Designing a minibinder against a bacterial LptE family protein

A proline set in a strand of the target, a bacterial LptE family protein, lies at the middle of the binding site. Acidic residues sit to one side of it and a largely hydrophobic patch to the other. A helical, 77-residue minibinder covers this surface with its second and third helices. All structures and binding outcomes described here are computed predictions, not measurements.

Target sequence: MFSVITNPLIRQGAVLVVLLGLGCGYRYVDSRGVFGPDVSRIEIDPLQNNSSEPGFGRMLGDALVEEFARRGILTPVYGGGAAADLVLSGVVHDVEVIPAAFSSVALTIEDRLLVTLDVSVQNASTGQEVWRHTRLEVRERFQSSPDVQVYQSNKEQALRRLTSEIAGRIHDELFQKF

Starting binder sequence: IIKLIKKLIRIAQQLKKKGKRISKKELIKLVKKLQKELFKLIRQLRKQGKSKKEVQKIIQQVRSVLFLVIRLIQQIQ

This is the structural model for those sequences.
Amino acid sequence: MFSVITNPLIRQGAVLVVLLGLGCGYRYVDSRGVFGPDVSRIEIDPLQNNSSEPGFGRMLGDALVEEFARRGILTPVYGGGAAADLVLSGVVHDVEVIPAAFSSVALTIEDRLLVTLDVSVQNASTGQEVWRHTRLEVRERFQSSPDVQVYQSNKEQALRRLTSEIAGRIHDELFQKF
Amino acid sequence: IIKLIKKLIRIAQQLKKKGKRISKKELIKLVKKLQKELFKLIRQLRKQGKSKKEVQKIIQQVRSVLFLVIRLIQQIQ
């Protein structure tokens, strides 16, 4: 009885041990905090919006909060002050809608959002810049429509995808520097 | 852009006269040409420093015409 049970259990146990060992080796960064042991909170305020797209700075700020919360390495905070260890800031220079493509198969016209921004992260207590990206450009396509409500809905969805993409890229670049 | 609009008016008149004799392929070629000409016009207007509002107005006018042609293509199927 034990010999039959222990043979299958030993093989399953060996695979589990190997998988646990490999997993530990691959997740080194999350255990320590890249910016040091005392840096855990990042202030994310709405970015300055120099574009003609209303509310984009707030939308991008919200997407950044969601992304940092999802990643779980730095905790996003509002209101700043003594609670934050890092401050993320930036300027949205332009949000532009340009023609992108005609699909002869689908009989559709696509537009493209093009966003240009500066973004940086500073130490909240010293003011030292720890990371910066100037002239970050991101593009997102959406289907154009002759119906105004459909067009605005498609554009809004594209703006949300674009802010999520920017937030993911900012988070990736912030930690890749190290 | 006025030349492109006049061409579209002429094509619409041809569709009335010929009924459904204008081919789907010809209308698709026209949409592609108009989109390409729109890209050229936008680039030229940006080089001349024209206002973004004026450029967007032109884009919307051409877009409206493109959707009209696309609707005609769909009716031929």

Each candidate makes changes to the binder and is compared with the parent, the best design up to that point.

Candidate 1, K32→E/Q35→F, is predicted to boost binding greatly and becomes the parent. Both positions lie in helix 2. Q35 only grazes target P99, A101 and I109, whereas F35 lies against the target stretch from P99 to F102. E32 rests on target F102, as the lysine did. An aromatic ring plausibly suits this nonpolar stretch better than an amide, although the two changes are not separated here.

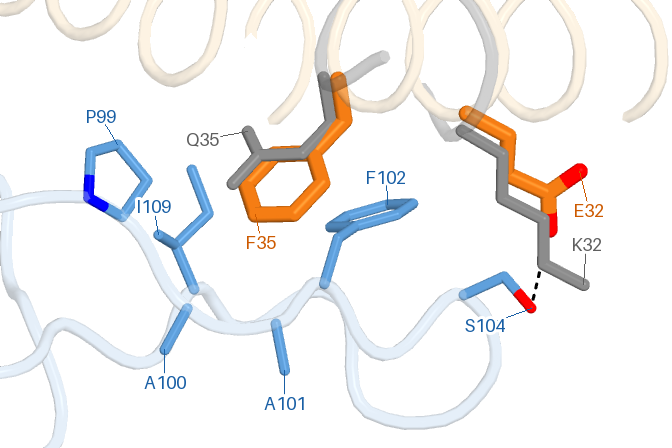
Q35→F and K32→E near target P99 to F102, with old side chains in gray, new ones in orange and target residues in blue. The close-ups each come from a single predicted structure, whose polar contacts are dashed; the text counts only contacts that most of the models share.

Candidate 2, F67→G, is predicted to be very harmful. In the parent, this helix 3 ring nestles against target I109 and the S144–P146 loop. With glycine, no reliable bound arrangement emerges. Losing the ring's packing is a likely cause, and glycine may also loosen the helix.

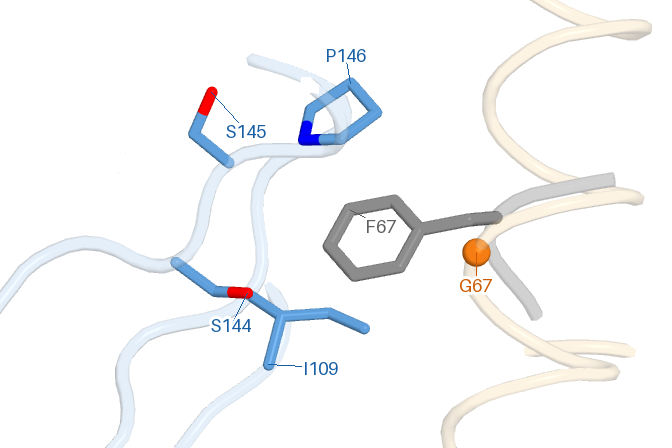
F67→G beside target I109, S144, S145 and P146.

Candidate 3, F39→Y, is predicted to be harmless but no improvement, so the parent stays. F39, in helix 2, contacts target P99 and A100. Tyrosine instead meets target I98 and hydrogen-bonds to the P99 backbone, while binder F35 picks up target I109. The exchange appears roughly even.

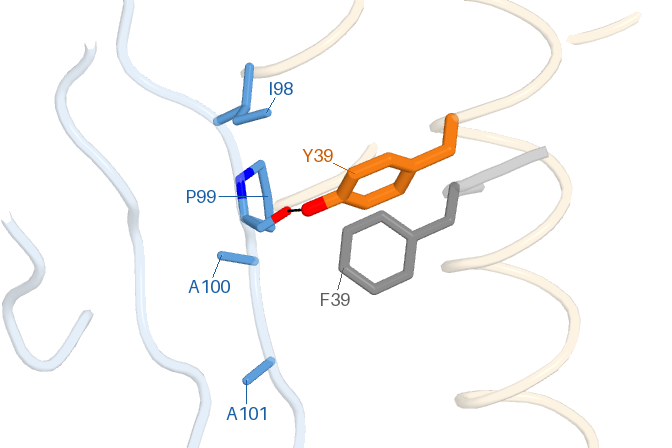
F39→Y beside target I98, P99 and A100.

Candidate 4, K52→D/I73→L, is predicted to diminish binding and is dropped. K52, in helix 3, forms a salt bridge with target D94, and aspartate replaces that attraction with neighboring negative charges. Further along the helix, I73 sits against target L107, while leucine only brushes L107 and F102. Repulsion and looser packing could both contribute.

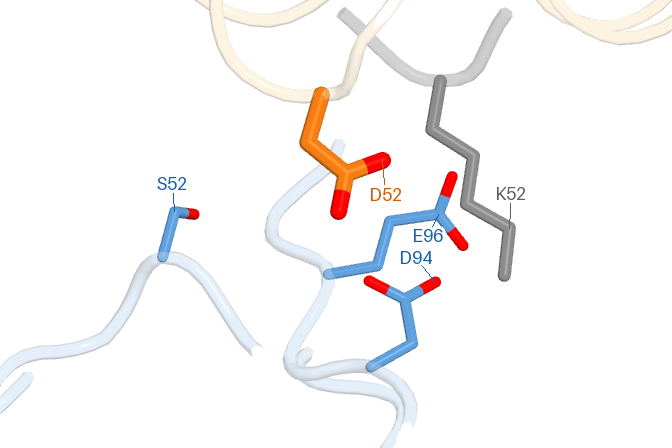
K52→D near target D94 and E96.

For candidate 5, E32→K/F67→V, the prediction is a steep loss of binding. The parent's contacts with target F102, I109 and the S144–P146 loop give way to an uncertain placement of the binder. Since the starting design docks with K32, suspicion falls mainly on valine, which is probably too short to replace the ring.

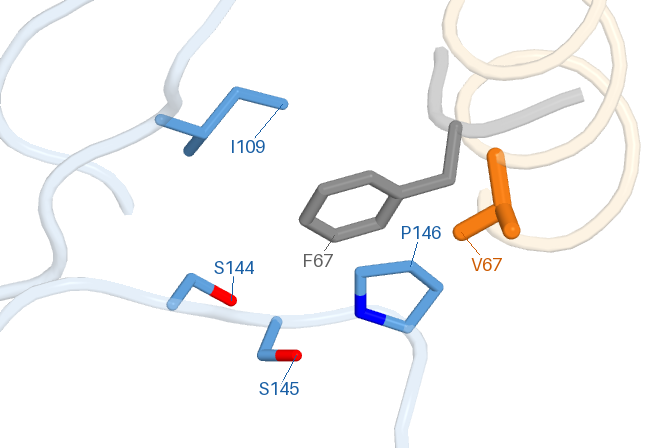
F67→V, laid onto the earlier design's pose, beside target I109 and S144 to P146.

Candidate 6, F67→R, is also predicted to be very harmful, and again the complex cannot be modelled with confidence. Arginine is long, but it brings a charge where phenylalanine lay against target I109 and P146. Together with glycine and valine, it suggests that this position needs both bulk and nonpolar character.

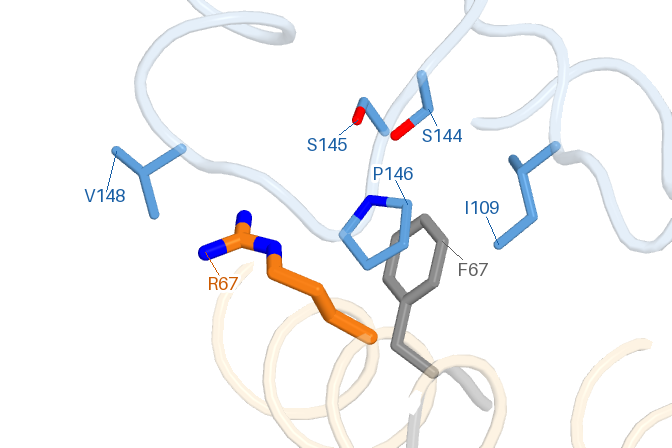
F67→R beside target I109, S144 to P146 and V148.

Candidate 7, V31→F/E32→N, is predicted to be harmful, leaving the parent in place. Both original helix 2 residues lean on target F102. F31 keeps that contact and reaches target I109, but N32 nearly loses touch with F102. The shorter asparagine or crowding by the new ring may be responsible.

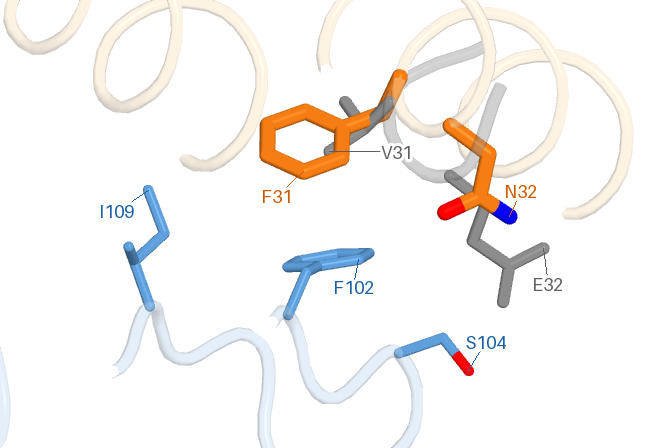
V31→F and E32→N around target F102, S104 and I109.

Candidate 8, I59→M, leaves predicted binding about the same and is not kept. I59, in helix 3, touches target P99, and the longer methionine extends across V97, I98 and P99. However, binder Q56 loses its hydrogen bond to the target V97 backbone, and binder F39 loses target A100. These losses may cancel the gain.

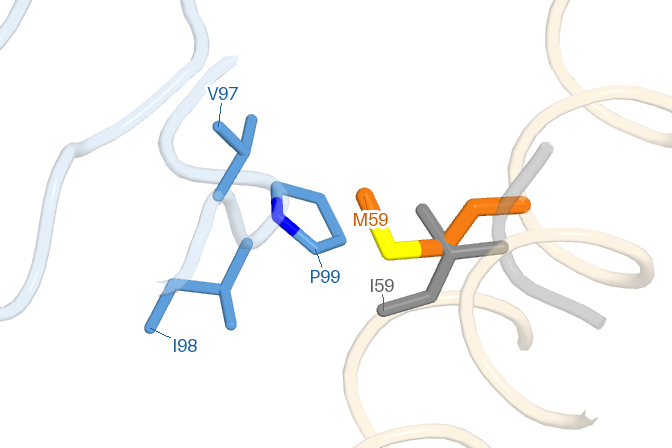
I59→M along target V97, I98 and P99.

Candidate 9, R46→K/R63→K, is predicted to boost binding greatly and becomes the new parent. K46, in helix 2, preserves the salt bridge with target E96. K63, in helix 3, preserves the one with target D111, and also contacts P99 and hydrogen-bonds to S144. The slimmer lysine may fit better between strand and loop, but neither change is tested alone.

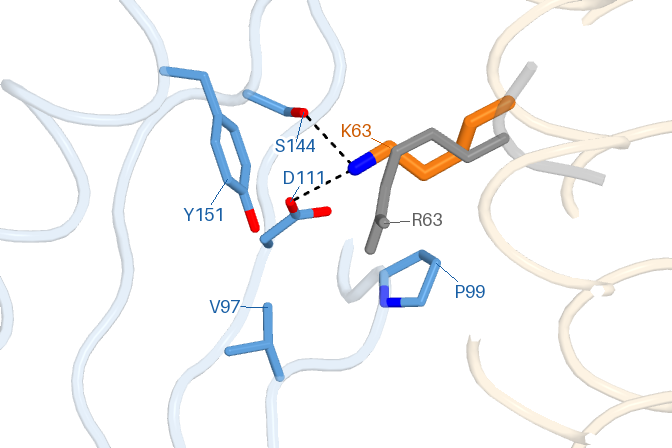
R63→K among target P99, D111, S144 and Y151.

Candidate 10, Q74→I, is predicted to be harmless, without benefit, and is set aside. Both side chains only skim target L107 from the end of helix 3, so the added hydrophobicity probably has little surface to cover.

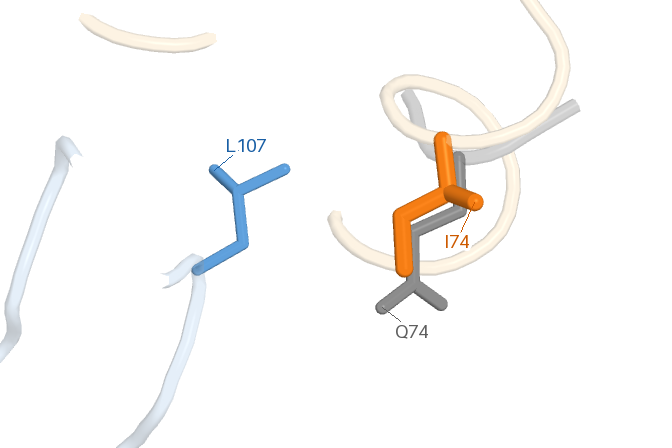
Q74→I near target L107.

Candidate 11, F39→L, is predicted to be helpful and is carried forward as the parent. Leucine rests on target P99 just as phenylalanine did, while binder I73 loses its contact with target L107. The contacts do not explain the improvement.

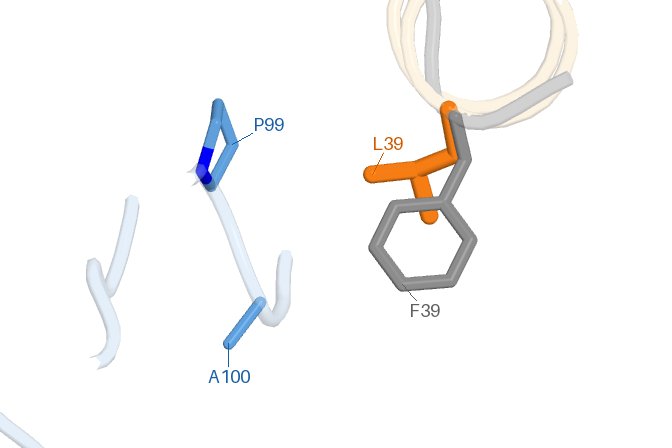
F39→L beside target P99 and A100.

Candidate 12, F35→Y, is predicted to diminish binding sharply. Tyrosine still lies against target P99, A101 and F102, but gives up packing on A100 and hydrogen-bonds to the backbone of A100 and A101. Those bonds may not repay the cost of burying a hydroxyl or shifting the ring.

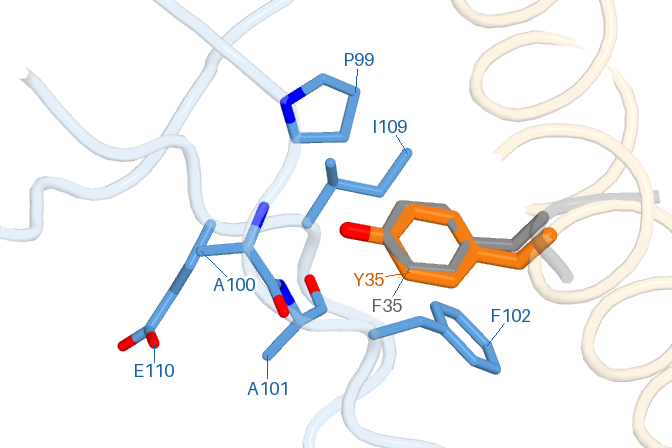
F35→Y against target P99 to F102, with I109 and E110 nearby.

Candidate 13, L38→F/L66→G, is predicted to be very harmful. In helix 2, F38 turns a glancing contact with target P99 into a firmer one. In helix 3, glycine removes the packing of L66 on target I109, which binder I70 also loses, although binder F35 and K63 now reach it. A gap or a weakened helix at position 66 is a plausible cause, but the added bulk at 38 may contribute.

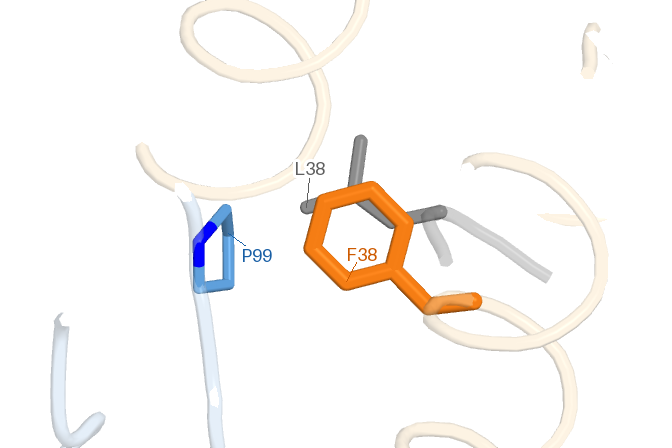
L38→F beside target P99.

With candidate 14, I59→D/L66→F, predicted binding again falls steeply. Aspartate abandons the nonpolar contact with target P99 and places a negative charge near target D111. Binder Q56 and K63 also lose their hydrogen bonds to target V97 and S144. F66 keeps the contact with target I109, so repulsion is the likelier explanation, though it is not isolated.

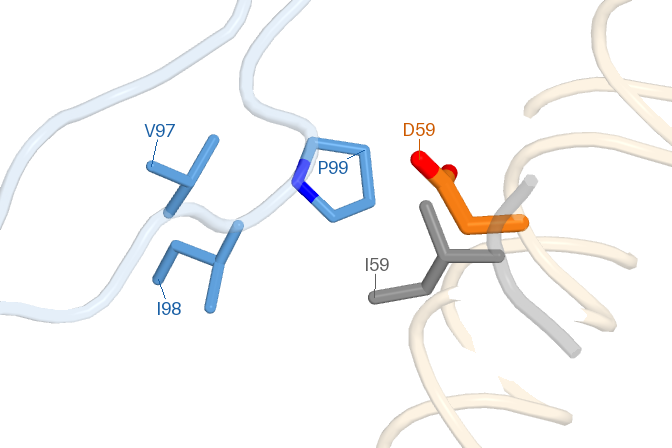
I59→D near target V97, I98 and P99.

Candidate 15, F35→L, is predicted to be harmful. Leucine retains target A101 and F102 but no longer reaches P99 or A100. Neighboring contacts rearrange, with binder L39 and I42 also leaving P99. Together with the tyrosine result, this suggests that the position prefers a broad, wholly nonpolar ring.

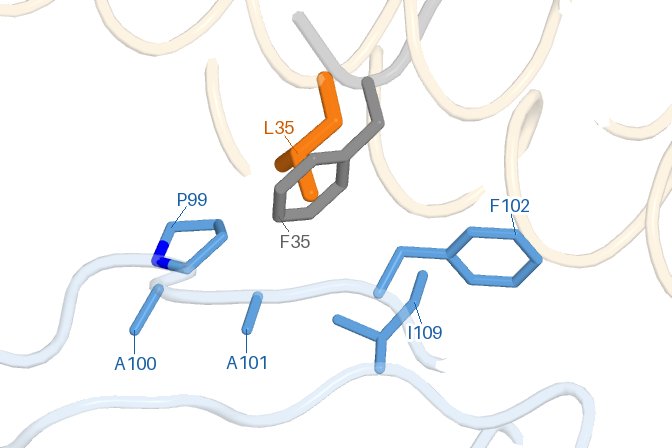
F35→L beside target P99 to F102 and I109.

The best design overall is candidate 11, which carries K32→E/Q35→F/F39→L/R46→K/R63→K. It is predicted to bind far better than the starting design, with a confidently modelled interface.

Final binder sequence: IIKLIKKLIRIAQQLKKKGKRISKKELIKLVEKLFKELLKLIRQLKKQGKSKKEVQKIIQQVKSVLFLVIRLIQQIQ

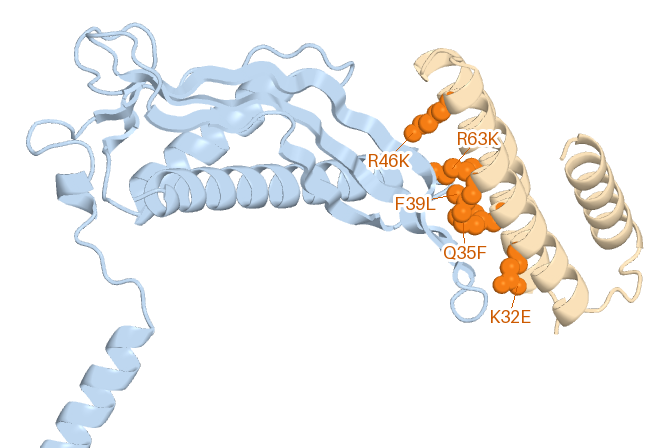
The final complex, with the target in pale blue, the binder in pale orange and side chains that differ from the start as orange spheres.

The predictions favor a binder built around two phenylalanines, F35 across target P99 to F102 and F67 between target I109 and the S144–P146 loop. Aliphatic side chains surround them: binder L39, I42 and I59 on target P99, V31 on F102, and L66 and I70 on I109. Leucine is preferred over phenylalanine at 39, while methionine at 59 and isoleucine at 74 are tolerated. Lysines at binder positions 46, 52 and 63 pair with target E96, D94 and D111, and binder Q56 hydrogen-bonds to the V97 backbone.

The predictions disfavor smaller or charged residues at binder position 67 and either tyrosine or leucine at 35. On evidence from paired changes, they also argue against glycine at 66, phenylalanine at 31 combined with asparagine at 32, and aspartate at 52 or 59, where it faces the target's own negative charges.